# Side-chain recognition between a nanobody and a ribonuclease P protein

The target was the protein component of ribonuclease P from Candidatus Aquiluna sp. UB-MaderosW2red: MLSRGFRLTGGDEIREVVKLGLRTSNQHLTLHYMISEQPKFAIVVSRAVGGAVQRNLLKRRARSAIFEIMSVQPVGLNAVLRLRPGSAKASYAEFLTSISALIKKATQ

The starting binder was a nanobody (VHH): QVQLVESGGGLVQPGGRLRLSCAASGFTFSSYNMQWYRQSPGTERELVAAILYDGRRTDYGDSVKGRFTISRDNAKTTVYLEMNSLKPEDTATYYCSAVKGSTRYWGRGTQVTVSS

Predicted structure:
Amino acid sequence: MLSRGFRLTGGDEIREVVKLGLRTSNQHLTLHYMISEQPKFAIVVSRAVGGAVQRNLLKRRARSAIFEIMSVQPVGLNAVLRLRPGSAKASYAEFLTSISALIKKATQ
Amino acid sequence: QVQLVESGGGLVQPGGRLRLSCAASGFTFSSYNMQWYRQSPGTERELVAAILYDGRRTDYGDSVKGRFTISRDNAKTTVYLEMNSLKPEDTATYYCSAVKGSTRYWGRGTQVTVSS
Repeated sequence: MLSRGFRLTGGDEIREVVKLGLRTSNQHLTLHYMISEQPKFAIVVSRAVGGAVQRNLLKRRARSAIFEIMSVQPVGLNAVLRLRPGSAKASYAEFLTSISALIKKATQ
Repeated sequence: QVQLVESGGGLVQPGGRLRLSCAASGFTFSSYNMQWYRQSPGTERELVAAILYDGRRTDYGDSVKGRFTISRDNAKTTVYLEMNSLKPEDTATYYCSAVKGSTRYWGRGTQVTVSS
């Protein structure tokens, strides 16, 4: 990930974005978000996706995708990516496109 | 000590216009992002509009895009919500909120009712 400042790490901050933020979805994830000064992201994977190994793999893929997207065009959002079970079946390229599309919608 | 006071609500016919104001005091307004939320009875509060501390970026809920405009005047410590083309589904209590990091303040709300 970029610096540690790009992670949304407080439990209260994560709950606030989920409860009070805007949301947009596709087949792979729901993005909860609000505009902010700097990019901060958290990834949530429900236990319905699979076991701990699979969930951690998806988290690492999501963080890698966010890093790639923010490296090209950083954008200020407090965001929570809630990964849906369908994301476990996606290739990395499909996953990256899917995250990028939702972030583009959140920043247009 | 901290106060956010909304005003400008009222009863208006469909297609009408209202302008809400939120006057802030007791904190450094220019360092806080400002937001408008709304809530109808039996529903959860929803984000309507947001504006960054410096006014450079705004964002809107899908149901109000193109109809509502958020703005701020840091010299007057006031945030505004211009509401055009009002619909019955816009009927709600509208709340002003100020946020910086994990610190958040709420106003008491102003009622907007859109009815023929």

The site on the target combined helical residues (Glu13, Glu16, Leu20), strand residues (Leu22, Tyr33, Ile35) and loop residues (Gly21, Ser36, Glu37, Gly76). Numbering runs sequentially along each chain and follows no antibody scheme. Every verdict on binding was computed from predicted structures, and nothing was measured.

The binder's CDR2 gathered Ala50, Leu52, Arg57 and Asp59 around target Ile35, while its Tyr53 rested on target Glu37. Framework Tyr37 and Trp106 joined CDR3 Arg104 against target Leu20, and framework Leu47 met target Leu22. This design was the first running best.

## 1. Thr58→Tyr and Gly101→Lys

For the variant with Thr58→Tyr and Gly101→Lys, predicted affinity fell relative to the running best. Position 58 in CDR2 only grazed target Ile35, and position 101 in CDR3 only grazed target Glu13, both before and after. The lysine formed no salt bridge despite the nearby acid. Binder Leu47 gained contact with target Gly21, so the contacts did not explain the decline.

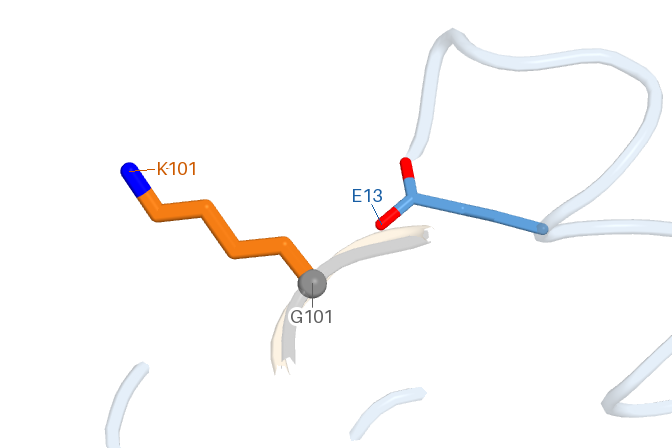
Gly101→Lys near target Glu13, with the old residue in gray, the new in orange and the target's residues in blue. In every panel, a dashed line is a polar contact in that particular model; the text counts only contacts that most of the models share.

## 2. Leu52→Ile

The binder bearing Leu52→Ile was predicted to underperform the running best. Both isomers lay against target Ile35 and Ser36. Isoleucine branches closer to the backbone, so this CDR2 position may have been sensitive to shape as well as hydrophobicity.

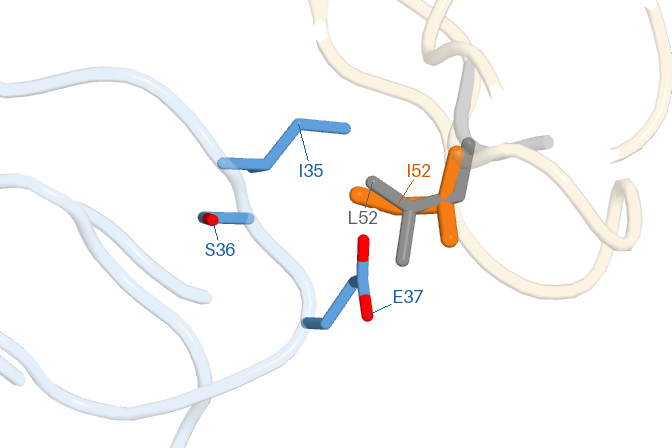
Leu52→Ile beside target Ile35, Ser36 and Glu37.

## 3. Asp59→Glu

After Asp59→Glu, the modelled interface was much less stable. Aspartate had rested on target Ile35, whereas the variant could not be placed reliably on the target. The extra methylene may have pushed the negative charge into largely nonpolar surroundings.

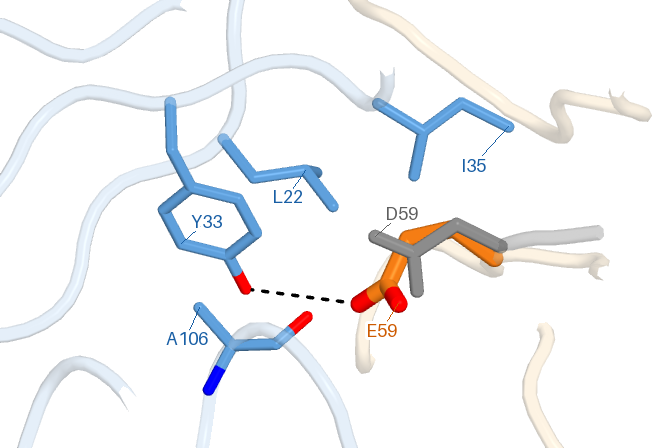
Asp59→Glu with target Leu22, Tyr33, Ile35 and Ala106.

## 4. Arg104→Gln

With Arg104→Gln, binding was expected to be far poorer. The CDR3 arginine had lain across target Glu16 and Leu20 and formed a salt bridge with Glu16. No convincing complex emerged with glutamine, which lacks the charge and offers less surface for packing.

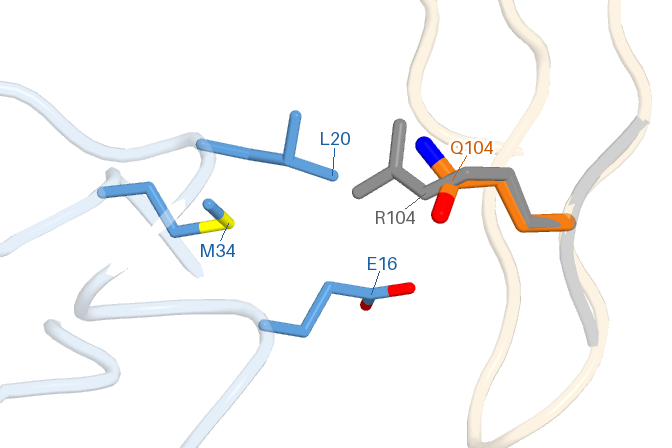
Arg104→Gln laid onto the earlier design's pose, near target Glu16, Leu20 and Met34.

## 5. Arg104→Tyr

After Arg104→Tyr, the binder showed a predicted gain in affinity and became the running best. Tyrosine gave up the salt bridge but still covered target Glu16 and Leu20, and binder Leu47 gained contact with target Gly21. Set beside the glutamine result, this suggested that a broad aromatic face could compensate for the missing charge.

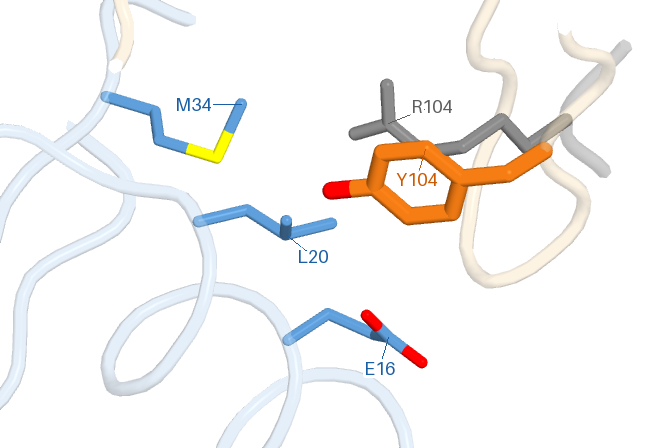
Arg104→Tyr beside target Glu16, Leu20 and Met34.

## 6. Ser31→Lys and Tyr104→Arg

Ser31→Lys with Tyr104→Arg rendered the binder much less potent at binding in the prediction. Ser31 in CDR1 had made no lasting target contact, while Tyr104 had covered target Glu16 and Leu20. The variant's placement was uncertain. Because the starting design had docked with Arg104, suspicion fell on Lys31, although the contacts offered no mechanism.

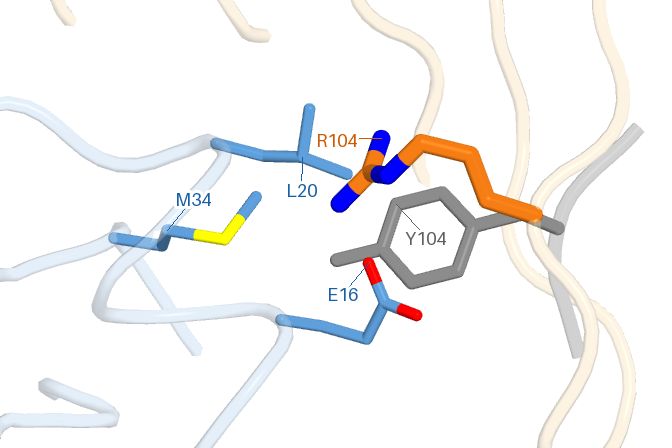
Tyr104→Arg laid onto the earlier design's pose, near target Glu16, Leu20 and Met34.

## 7. Ile51→Lys and Asp59→Gln

For the variant with Ile51→Lys and Asp59→Gln, predicted affinity stayed about level, and the Tyr104 design remained the running best. Position 51 in CDR2 stayed at the fringe of target Ile35. Gln59 extended its packing from Ile35 to target Leu22 and Tyr33 and hydrogen-bonded to the Ile35 backbone, while binder Leu47 lost target Gly21. Unlike the similarly sized glutamate, glutamine is neutral and can donate a hydrogen bond, which may explain why it was tolerated. Its own contribution could not be separated from that of Lys51.

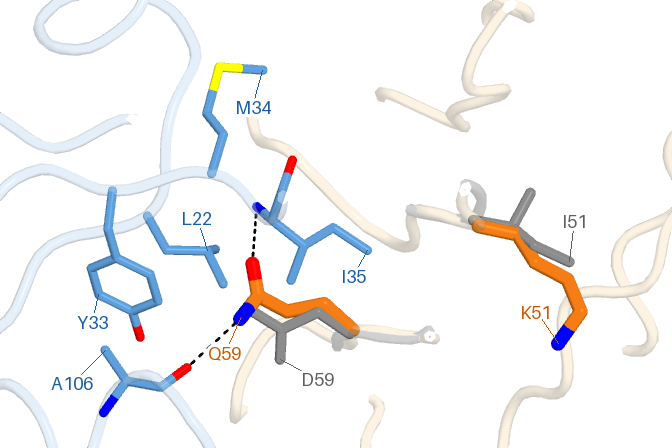
Asp59→Gln and Ile51→Lys with target Leu22, Tyr33, Met34, Ile35 and Ala106.

## 8. Ile51→Trp and Ser102→Thr

The binder bearing Ile51→Trp and Ser102→Thr was predicted to fall far short of the running best. Ile51 had only brushed target Ile35, and CDR3 Ser102 had only brushed target Asp12 and Glu13, yet the variant found no dependable binding orientation. The bulky tryptophan might have distorted CDR2, but neither substitution was tested alone.

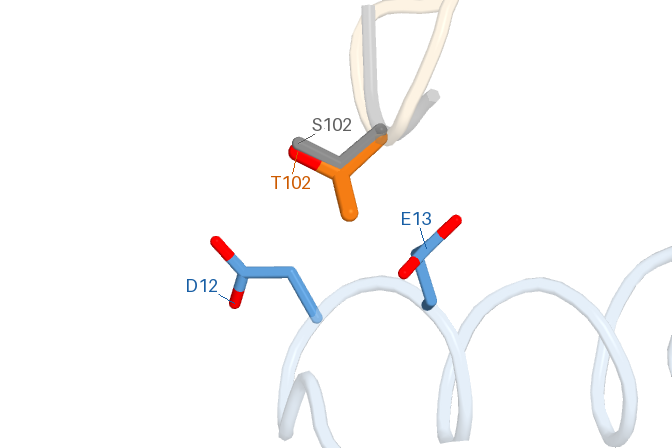
Ser102→Thr laid onto the earlier design's pose, near target Asp12 and Glu13.

## 9. Asn33→Ser and Leu52→Glu

After Asn33→Ser and Leu52→Glu, the computed interface was far less stable. Asn33 in CDR1 had lightly touched target Ile35 and Glu37, and Leu52 had packed against target Ile35 and Ser36. The variant gave no reliable complex. A carboxylate beside a hydrophobic side chain and near target Glu37 was a plausible liability, though the serine may also have contributed.

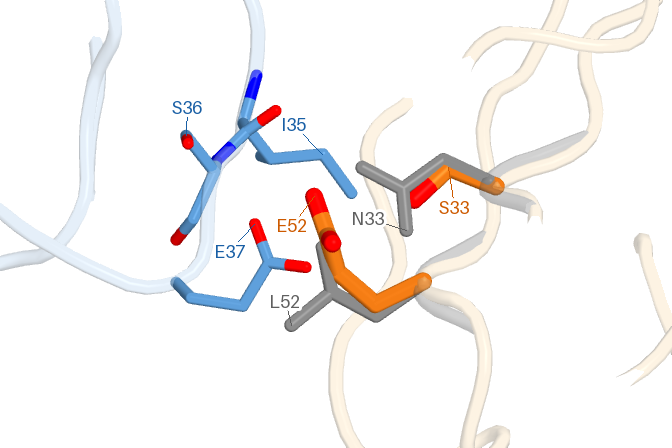
Leu52→Glu and Asn33→Ser laid onto the earlier design's pose, near target Ile35, Ser36 and Glu37.

## 10. Thr58→Arg

With Thr58→Arg, binding was expected to be poorer. Arginine, like threonine, made only glancing contact with target Ile35, so the contacts left the loss unexplained. Threonine's preference for extended backbone conformations may have helped support CDR2.

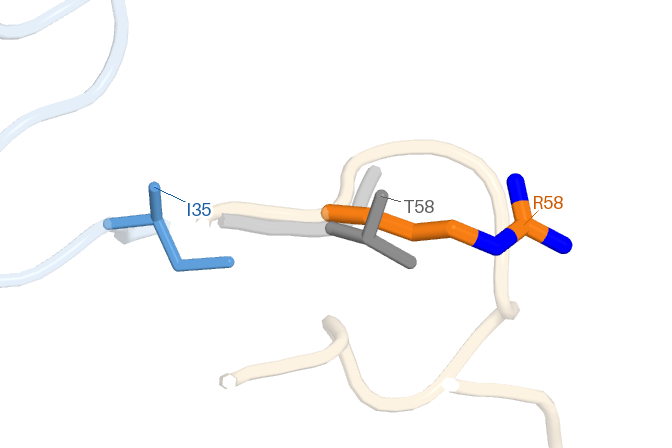
Thr58→Arg near target Ile35.

## 11. Arg56→Ser and Tyr104→Arg

After Arg56→Ser and Tyr104→Arg, the binder showed a predicted gain in affinity and became the running best. Neither residue at CDR2 position 56 made a lasting target contact. Arg104 kept the packing on target Glu16 and Leu20 and restored the Glu16 salt bridge. Binder Tyr37 lost its hydrogen bond to the target Leu20 backbone, and binder Leu47 lost target Gly21.

This variant differed from the starting design only by Ser56, yet surpassed the tyrosine variant that had already beaten that design. The benefit therefore traced to Arg56→Ser, perhaps through an indirect effect on the loop or the binder's charge.

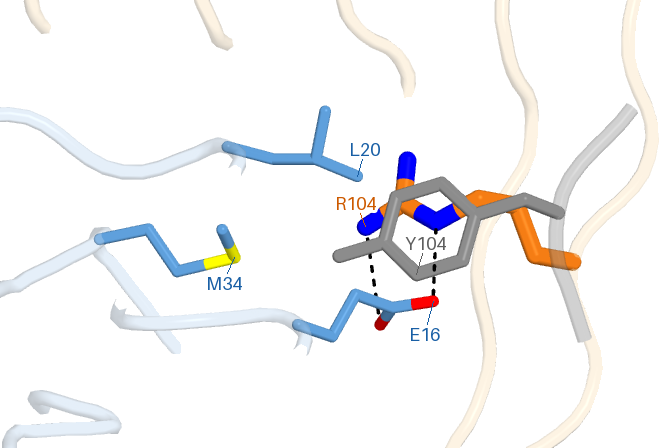
Tyr104→Arg beside target Glu16, Leu20 and Met34.

## 12. Asn33→Met and Leu52→Phe

Asn33→Met with Leu52→Phe rendered the binder far less potent at binding in the model. In the running best, binder Asn33 had hydrogen-bonded to target Glu37; methionine instead lay against target Ile35. Phe52 retained target Ile35 and Ser36 and also reached Glu37. Binder Tyr53 gained a hydrogen bond to that glutamate, and binder Tyr37 regained its bond to the target Leu20 backbone. The added contacts did not signal a better fit, and either crowding or the lost asparagine bond could have been responsible.

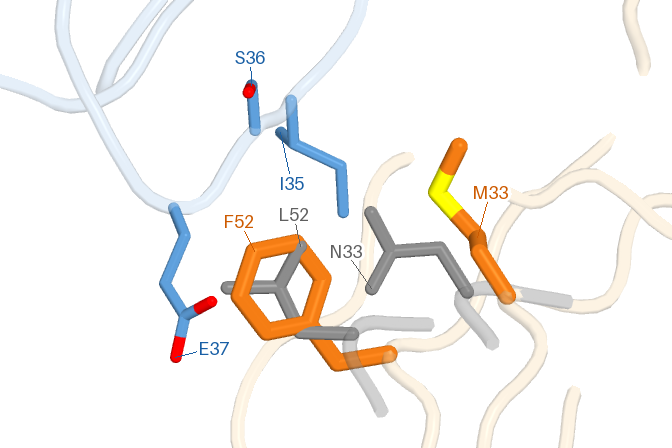
Leu52→Phe and Asn33→Met beside target Ile35, Ser36 and Glu37.

## 13. Arg57→Pro and Thr58→Asp

For the variant with Arg57→Pro and Thr58→Asp, predicted affinity fell sharply. Arg57 had packed against target Ile35 and hydrogen-bonded to the backbone of target Ser36 and Gly76, while Thr58 had been peripheral. No credible docking remained. Proline cannot donate those bonds and constrains the backbone, although its effect was not separated from the aspartate's.

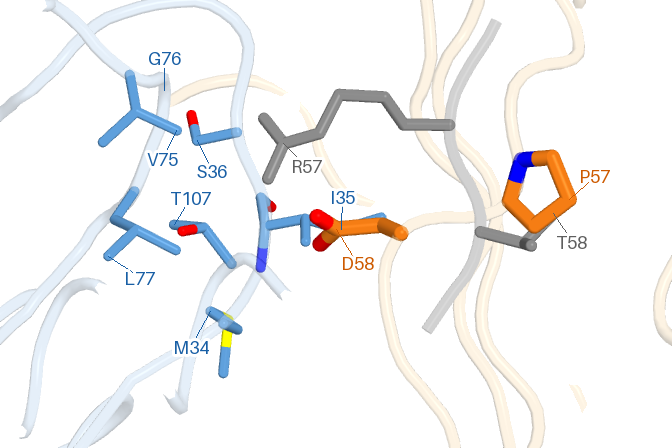
Arg57→Pro and Thr58→Asp laid onto the earlier design's pose, near target Ile35, Ser36, Gly76 and their neighbors.

## 14. Val99→Tyr and Arg104→Glu

The binder bearing Val99→Tyr and Arg104→Glu was predicted to perform far below the running best. Val99 in CDR3 had only skirted target Glu16, whereas Arg104 had paired with it and covered target Leu20. The variant's orientation on the target was unresolved. Replacing the salt bridge with two facing acids probably introduced repulsion, but Tyr99 could not be ruled out.

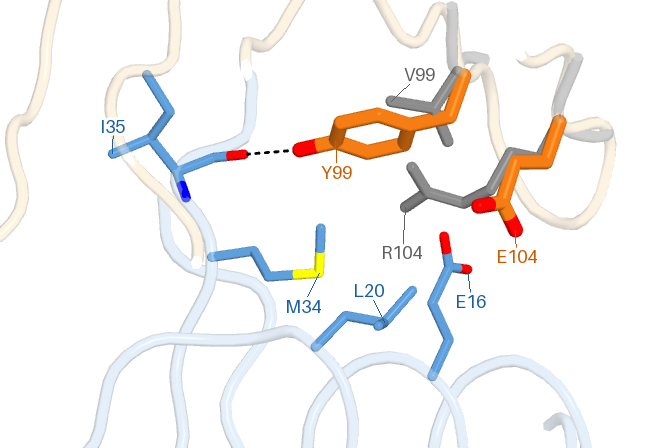
Arg104→Glu and Val99→Tyr with target Glu16, Leu20, Met34 and Ile35.

## 15. Arg57→Lys

After Arg57→Lys, the modelled interface was much less stable. Lysine kept the positive charge and the contact with target Ile35 but lost the backbone hydrogen bonds to target Ser36 and Gly76. Binder Tyr37 regained its bond to the target Leu20 backbone without rescuing the result. Arginine's planar guanidinium group, able to bridge separate carbonyls, apparently mattered more than charge alone.

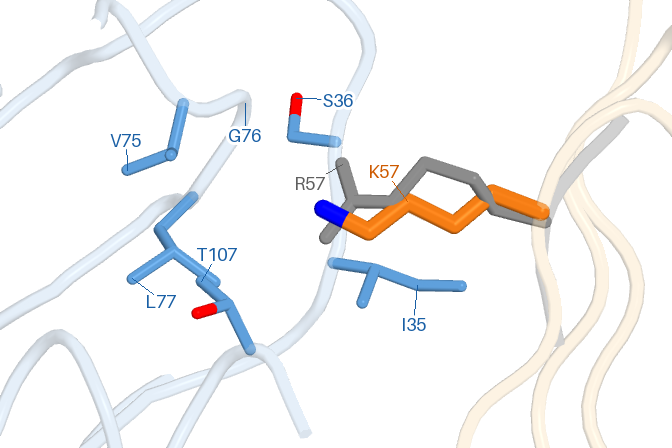
Arg57→Lys with target Ile35, Ser36, Gly76 and their neighbors.

## 16. Val99→Lys

With Val99→Lys, binding was expected to be better, and the variant became the running best. Where valine had scarcely reached target Glu16, lysine packed against it and formed salt bridges with both Glu13 and Glu16. Binder Arg104 gave up its packing on that Glu16 but kept its salt bridge. The binder also recovered the Tyr37 bond to the target Leu20 backbone and the Leu47 contact with target Gly21. A long, positively charged side chain evidently suited this pair of helical acids.

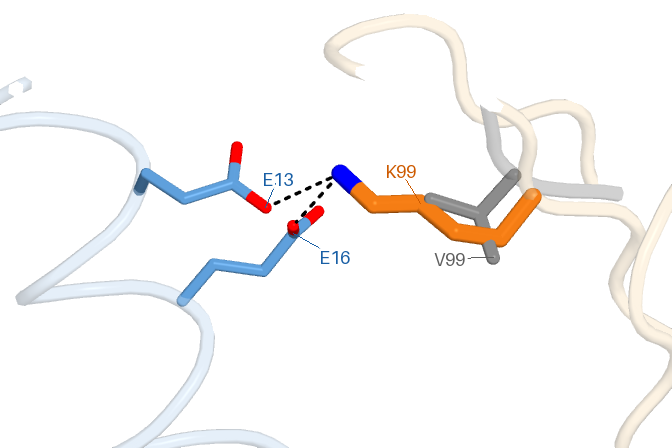
Val99→Lys beside target Glu13 and Glu16.

## The final design

The best design overall carried Arg56→Ser and Val99→Lys: QVQLVESGGGLVQPGGRLRLSCAASGFTFSSYNMQWYRQSPGTERELVAAILYDGSRTDYGDSVKGRFTISRDNAKTTVYLEMNSLKPEDTATYYCSAKKGSTRYWGRGTQVTVSS

It was predicted to bind far better than the starting design, and its interface was modelled with confidence.

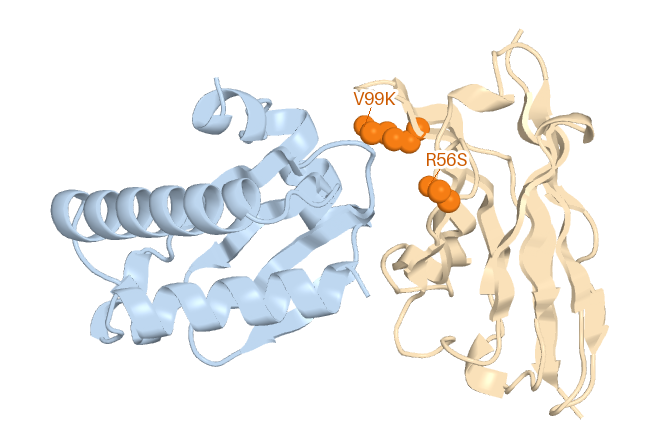
The final complex, with the target in pale blue, the binder in pale orange and the side chains that differ from the start as orange spheres.

## What this target wants from a binder

The predictions favored positive charge placed precisely against target Glu13 and Glu16, supplied by binder Lys99 and Arg104. Position 104 also covered target Leu20, alongside binder Tyr37 and Trp106, and binder Leu47 covered target Gly21 and Leu22. Tyrosine served well at 104, but variants with glutamine or glutamate there fared very poorly.

Around target Ile35, the predictions favored Leu52 for its shape and Arg57 for its bonds to the target backbone, accompanied by binder Ala50 and Asp59. Glutamine at 59 was tolerated in combination, while glutamate alone was costly. Binder Asn33 and Tyr53 engaged target Glu37. At the margins, serine was preferred to arginine at 56, and every variant replacing Thr58 did worse.

The predictions argued against adding acids near the target's glutamates or nonpolar patch, adding bulk to CDR2, and adding positive charge where it had no partner. Even conservative exchanges at binder positions 52, 57 and 59 weakened predicted binding.